The target was ferrous iron transport protein A from Dubosiella newyorkensis.

Target sequence: MPLSFCKVDVVYPIEKITGKDSMRTHLRNLGIVEGESIVIKNAIQKNLIVEIKGIRIALDATLAQRIMVGKEIQ

Starting nanobody, numbered sequentially along the chain: EVQLVESGGGVVQPGRSLRLSCAASGFTISDYWMHWVRQAPGKGLEWIGNIHSPGNTDYNPSLKSLVTISRDDSTNTLYLQMNSLRAEDTAIYYCARLKDILGIVSTYLASGFYWGKGTLVTVSS

Co-folded model of the target and the binder:
Amino acid sequence: MPLSFCKVDVVYPIEKITGKDSMRTHLRNLGIVEGESIVIKNAIQKNLIVEIKGIRIALDATLAQRIMVGKEIQ
Amino acid sequence: EVQLVESGGGVVQPGRSLRLSCAASGFTISDYWMHWVRQAPGKGLEWIGNIHSPGNTDYNPSLKSLVTISRDDSTNTLYLQMNSLRAEDTAIYYCARLKDILGIVSTYLASGFYWGKGTLVTVSS
């Protein structure tokens, strides 16, 4: 399931990053990799504000469609 | 103006196949990530899959063997092929495209999408 369809303030595991290699590398440099947990905190205009390992980063919402997550972590 | 119109829903018997259509206007579907999503009665949204350039698809693992997403660029139309339908596949089926400007709506629309009106599929004998 793409991150873009996930609930706010809910923890999800990242299962897959899709798309072109350059954008995949960019996401990995931000710490967005398979096996990590991600949380949506907010949305502001074209960006999702996400938290990974306690660090908040702004993601272009188009890039968020590349981030495939699994079942929510409870 | 961006518009999405789903069609092809109806009452079908278990075990049958059905193809849904999503007619898009106001944009070129091959330029965007296009998604299929469904909502069963009394349930939350369930993502089915997507198609994106140059024609790559991703599917919900629980549905992967039952569904196929395709598009026809000449008619600007998205398709969902469903096989071996079951009573649990009864739902309203939507196509969706990400908006250019996001809005926050409760727990479900962190990113904001254009949605069609939906097409109802009822699987019943």

None of these binders was made or assayed, so all structures and binding effects are predictions.

## Variant 1: D58N

In the starting binder, D58 of CDR2 formed a salt bridge with target K16. With asparagine in its place, the variant ranked lower and gave no reliable pose. Asparagine keeps roughly the shape of aspartate but has no charge, so the lost attraction to the lysine was the likely cost.

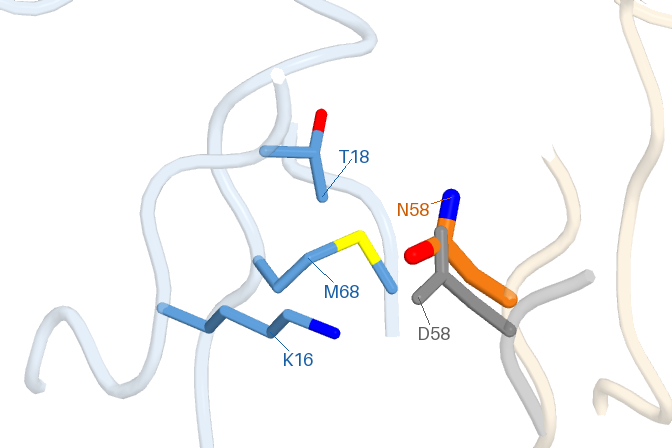
D58N is shown with the old side chain in gray, the new one in orange, and target K16, T18 and M68 in blue. Each close-up shows one of several predicted models, with close polar atoms joined by dashes; the text goes by what most predictions agree on, which may be fewer bonds.

## Variant 2: D58G/L102K

Binder D58, the partner of target K16, became glycine, and CDR3 L102 became lysine. The leucine had lain against target A43, Q45, K46, N47, L48 and A61, with a backbone hydrogen bond to Q45. The pair was predicted to destabilize the complex. The pose was uncertain, but losing the acid or bringing a positive charge near target K46 could each have hurt.

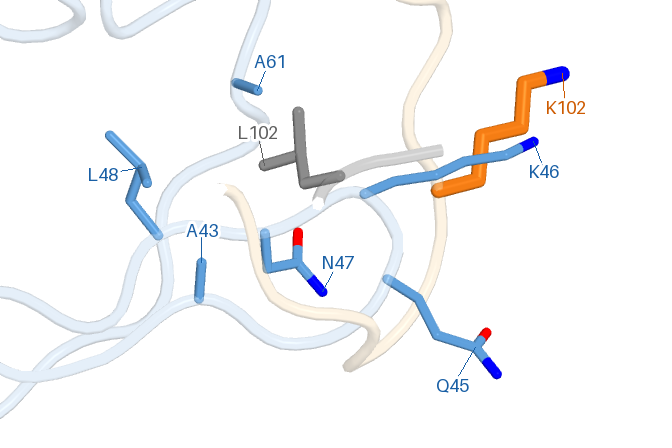
L102K is laid onto the earlier design's pose, among target A43, Q45, K46, N47, L48 and A61.

## Variant 3: W33T/P54D

W33 in CDR1 had rested on target Q65 and R66, while P54 in CDR2 had no consistent contact. This variant ranked far higher than the start and became the best design so far.

T33 still touched target Q65, and D54 formed a salt bridge with target R66. Binder H35 and H52 gained packing on target Q65 and R66 respectively, while binder L102 left target L48 and binder I104 loosened from target A43. Removing the bulky indole may have opened the arginine to an acidic partner, though neither edit was tried alone.

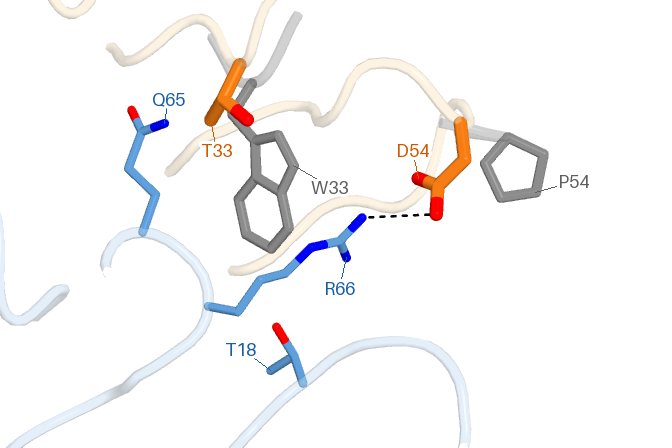
W33T/P54D is shown with target T18, Q65 and R66.

## Variant 4: T33S/L98I

Binder T33 had contacted target Q65, and L98 in CDR3 had contacted target A61 and Q65. By the model, the variant was far less likely to bind than the best design so far, and no dependable pose emerged. These edits only remove a methyl group and move a branch, which suggested a tight shape requirement around target Q65.

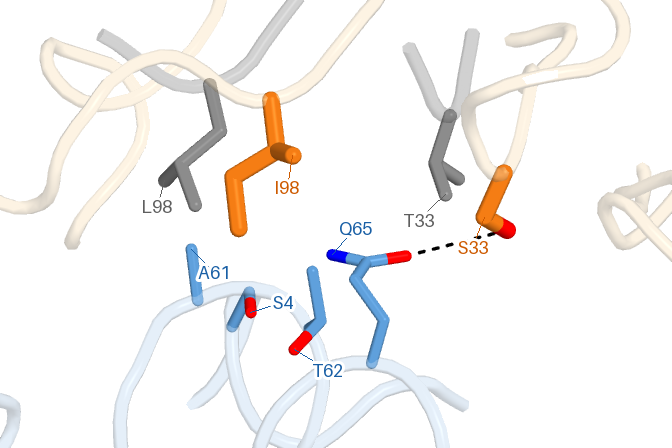
T33S/L98I is shown near target S4, A61, T62 and Q65.

## Variant 5: L98N/F113S

Two CDR3 residues became polar: L98, which had touched target A61 and Q65, and F113, which had touched target S4 and F5. The edits were predicted to destabilize the complex greatly. The binder could not be placed with confidence; probably one or both sites needed the nonpolar surface that was removed.

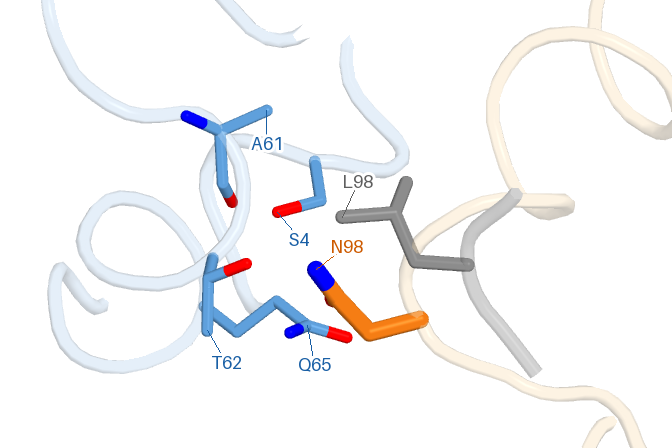
L98N is overlaid on the earlier design's pose beside target S4, A61, T62 and Q65.

## Variant 6: S106I/Y108R

In CDR3, S106 had grazed target V8, and Y108 had leaned on target K7. The variant ranked far lower, with no trustworthy pose. Arginine may have been repelled by that lysine, or the branched isoleucine may have crowded the loop.

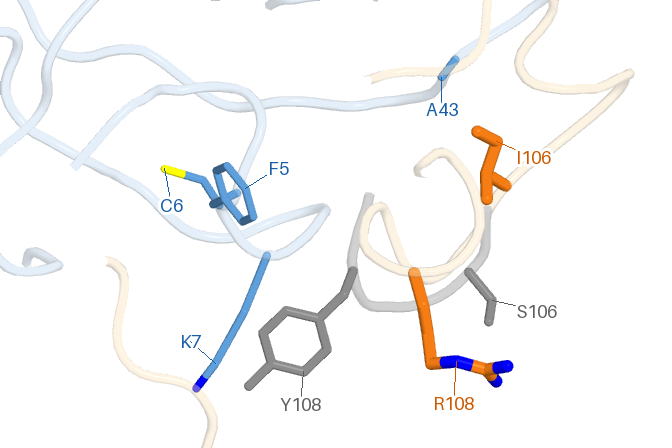
S106I/Y108R is shown with target F5, C6, K7 and A43.

## Variant 7: N56E/I104P

N56 in CDR2 had no lasting target contact, and I104 in CDR3 only brushed target N42 and A43. Together the edits were predicted to stabilize the complex, and both were carried forward.

E56 joined binder D54 in pairing with target R66. P104 kept the same light contacts, while binder L102 lost its packing on target A61. The added salt bridge was the most visible explanation, although proline might also have helped by stiffening the loop.

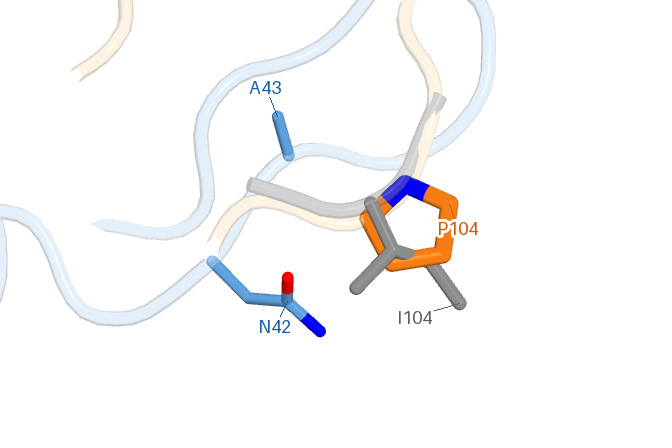
I104P is shown beside target N42 and A43.

## Variant 8: D100I

D100 in CDR3 had made only glancing contact with target Q45 and K46. Isoleucine there left the binder far less likely to bind, by the model. I100 packed against target Q45, but binder L102 lost both its backbone hydrogen bond to that residue and its contact with target A43. The aspartate may therefore have supported the shape of the loop.

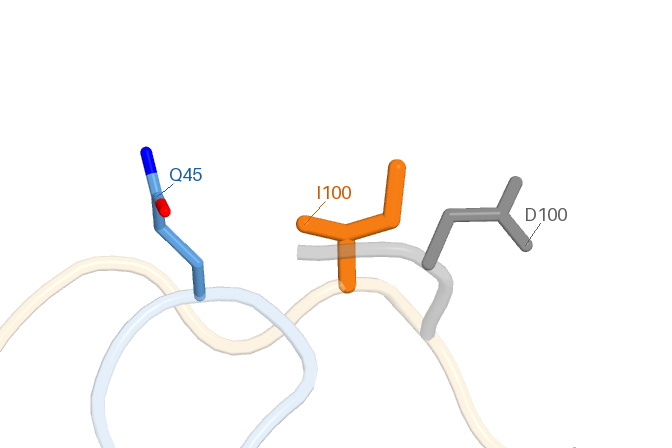
D100I is shown next to target Q45.

## Variant 9: Y108N

Binder Y108, which had lain against target K7, became asparagine. The variant ranked higher and took over as the best design so far. N108 merely skimmed target C6 and V8, so the contacts did not explain the gain.

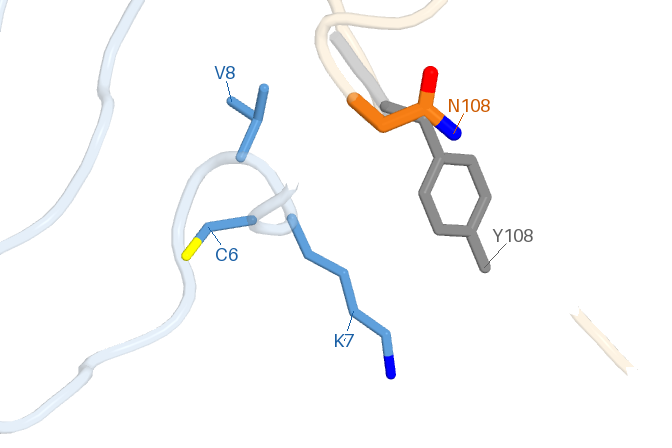
Y108N is shown with target C6, K7 and V8.

## Variant 10: D100E/F113H

Binder D100 had sat at the edge of target Q45 and K46, and binder F113 had covered target S4 and F5. This pair ranked far lower and yielded no reliable pose. The longer acid may have disturbed CDR3, or the more polar histidine may have been a poor partner for target F5.

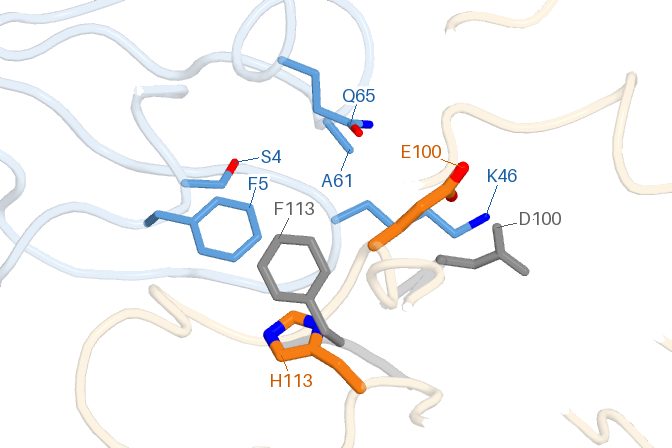
D100E/F113H is shown with target S4, F5, K46, A61 and Q65.

## Variant 11: D100W

Tryptophan replaced binder D100, which had lightly touched target Q45 and K46. The edit was predicted to destabilize the complex severely.

W100 packed against target K46, and binder D58 regained its salt bridge to target K16. However, binder L102 lost target A43 and the backbone bond to Q45, and binder V105 lost target V8. Isoleucine had caused the same losses at L102, again suggesting that the short acid helped position the loop.

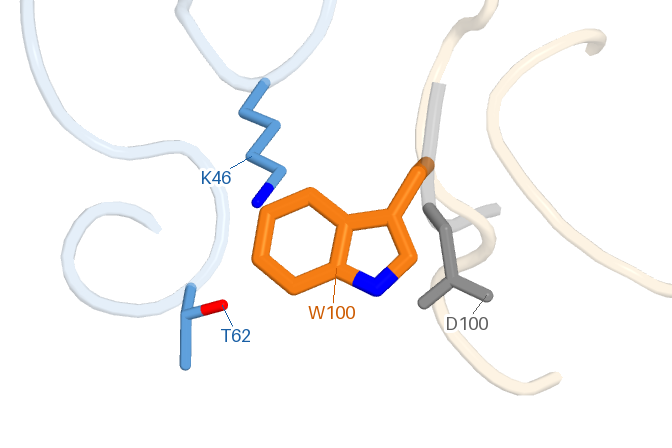
D100W is shown near target K46 and T62.

## Variant 12: V105L

V105 in CDR3 had nestled among target V8, N42 and A43, with a backbone hydrogen bond to N42. With leucine, the design was less likely to bind, by the model. L105 touched the same residues but lacked the hydrogen bond, perhaps because its longer side chain held the backbone away.

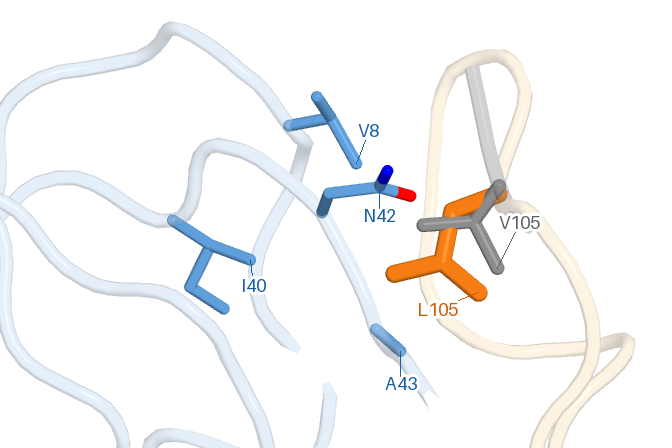
V105L is shown among target V8, I40, N42 and A43.

## Variant 13: T33F/T107G

Binder T33 had touched target Q65, and T107 in CDR3 had shared a backbone hydrogen bond with target V8. The variant ranked lower.

G107 kept that bond, F33 reached target T62, Q65 and R66, and binder D58 paired with target K16. Yet binder H52, D54 and E56 all lost their hold on target R66. The aromatic ring probably displaced the arginine from these partners, though glycine's flexibility could also have contributed.

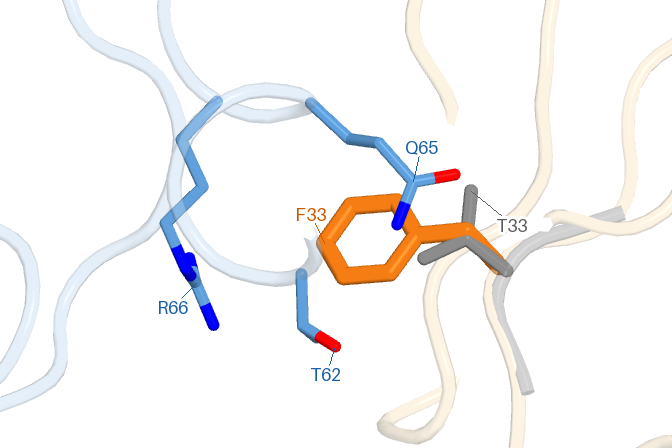
T33F is shown with target T62, Q65 and R66.

## Variant 14: D58G/L98A

In the best design so far, binder D58 touched and hydrogen-bonded to target T18, while binder L98 lay against target A61 and Q65. Shortening both was predicted to destabilize the complex greatly. G58 made no steady contact and A98 scarcely reached target Q65. A new hydrogen bond from binder E56 to the backbone of target G19 apparently could not make up for these losses.

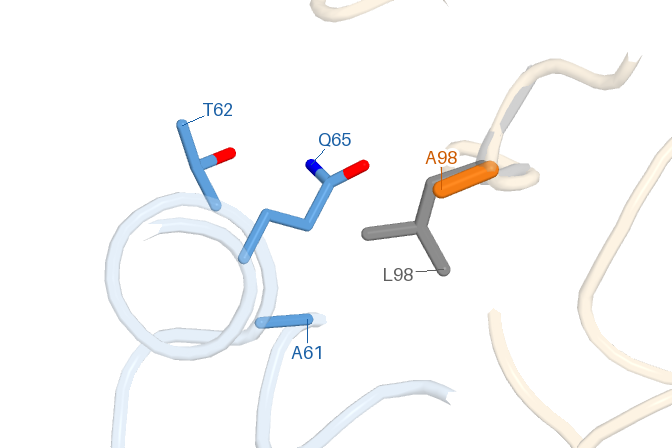
L98A is shown beside target A61, T62 and Q65.

## Variant 15: D54E

Binder D54, salt-bridged to target R66, was lengthened to glutamate. The variant ranked about the same, and aspartate was retained. E54 formed the same bridge, suggesting that the flexible arginine could accommodate either acid.

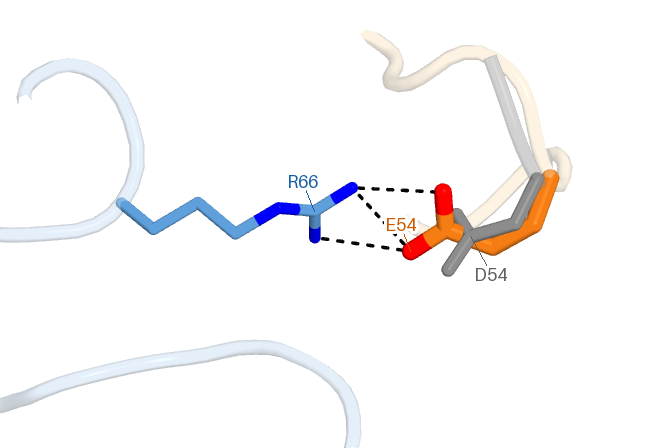
D54E is shown with target R66.

## Variant 16: T33F/I101N

Binder T33 had contacted target Q65, and I101 in CDR3 had rested on target K46. By the model, this combination was less likely to bind.

F33 packed against target Q65 and R66, and N101 against target Q45. Binder D58 gained the bridge to target K16, and binder L102 picked up target L48 and A61. As in variant 13, target R66 lost binder H52, D54 and E56, which pointed toward the shared phenylalanine without isolating it.

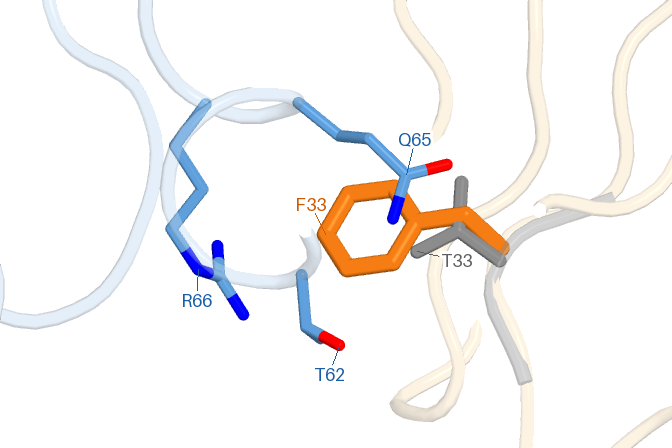
T33F is shown near target T62, Q65 and R66.

## Variant 17: T107E

Binder T107 had met target V8 through a hydrogen bond between their backbones. Glutamate left the predicted stability essentially unchanged and was not carried forward. The bond persisted, as it had with glycine, probably because it depended little on the side chain.

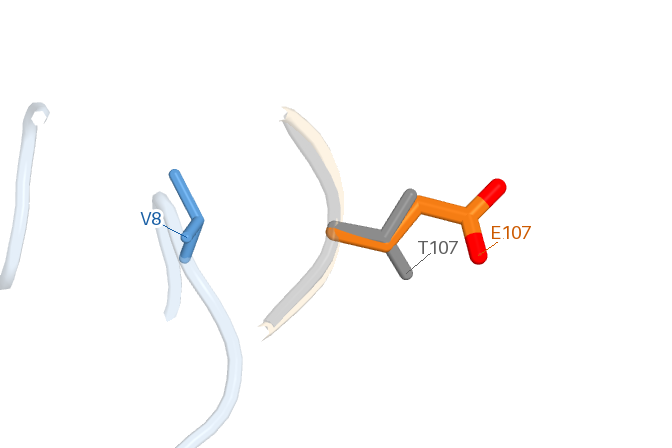
T107E is shown next to target V8.

## Variant 18: G103L/L109F

In CDR3, G103 had just reached target A43, and L109 had fitted against target S4, I40 and L48. Enlarging both gave a variant that ranked far lower.

L103 still only grazed target A43, while F109 touched target A43 and L48. Binder V105 lost its packing on target N42 and A43, and binder T107 lost its backbone bond to target V8. Extra bulk at either position may have lifted this stretch of the loop.

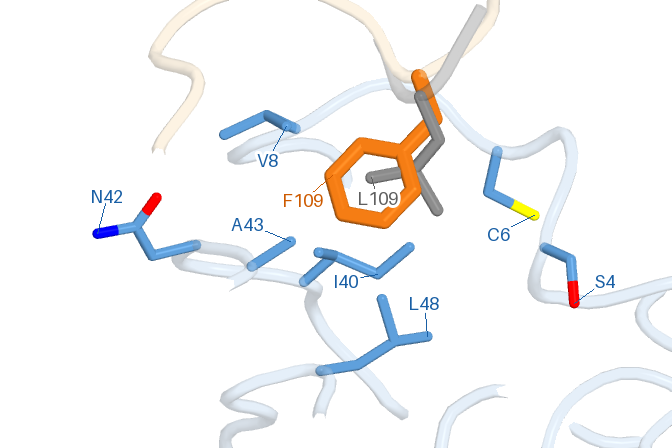
L109F is shown among target S4, C6, V8, I40, N42, A43 and L48.

## The final design

The best design overall was variant 9, carrying W33T/P54D/N56E/I104P/Y108N. It ranked far higher than the start.

Final sequence: EVQLVESGGGVVQPGRSLRLSCAASGFTISDYTMHWVRQAPGKGLEWIGNIHSDGETDYNPSLKSLVTISRDDSTNTLYLQMNSLRAEDTAIYYCARLKDILGPVSTNLASGFYWGKGTLVTVSS

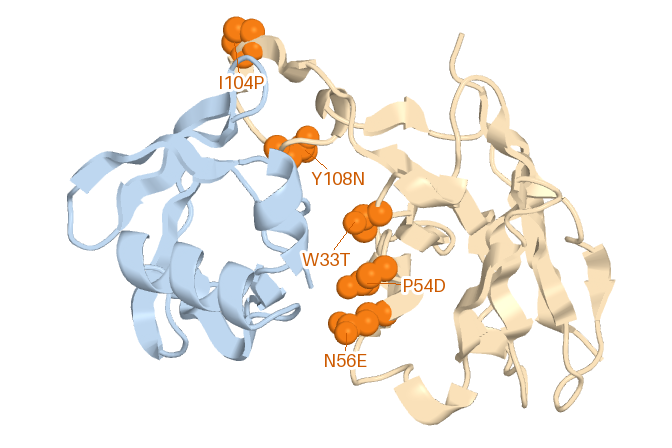
The whole final complex is shown with the target in pale blue, the binder in pale orange, and side chains that differ from the start as orange spheres.

## What the predictions favor

Around target R66, the predictions favored acids at binder positions 54 and 56, with H52 alongside; aspartate and glutamate served about equally at 54. Near target Q65 they favored a compact threonine at binder 33 and leucine at 98. Aspartate was preferred at binder 58, within reach of target K16 or T18.

Target F5 was surrounded by binder H35, V37, W47, F113 and W115, suggesting a need for aromatic and nonpolar side chains, although only F113 was varied, and never alone. In CDR3, I101, L102, V105 and L109 supplied aliphatic packing, while the backbones of 102, 105 and 107 bonded to target Q45, N42 and V8. This loop fared best with aspartate at 100, valine at 105 and asparagine at 108, and it tolerated glutamate at 107.

The predictions argued against hydrophobic replacements for binder D100 and a longer side chain at 105. On the less direct evidence of paired edits, they also disfavored aromatics at 33, smaller or more polar residues at 98 and 113, positive charges at 102 and 108, and added bulk at 103 and 109. New packing did not pay when it came at the cost of the loop's backbone hydrogen bonds or the salt bridges to target R66.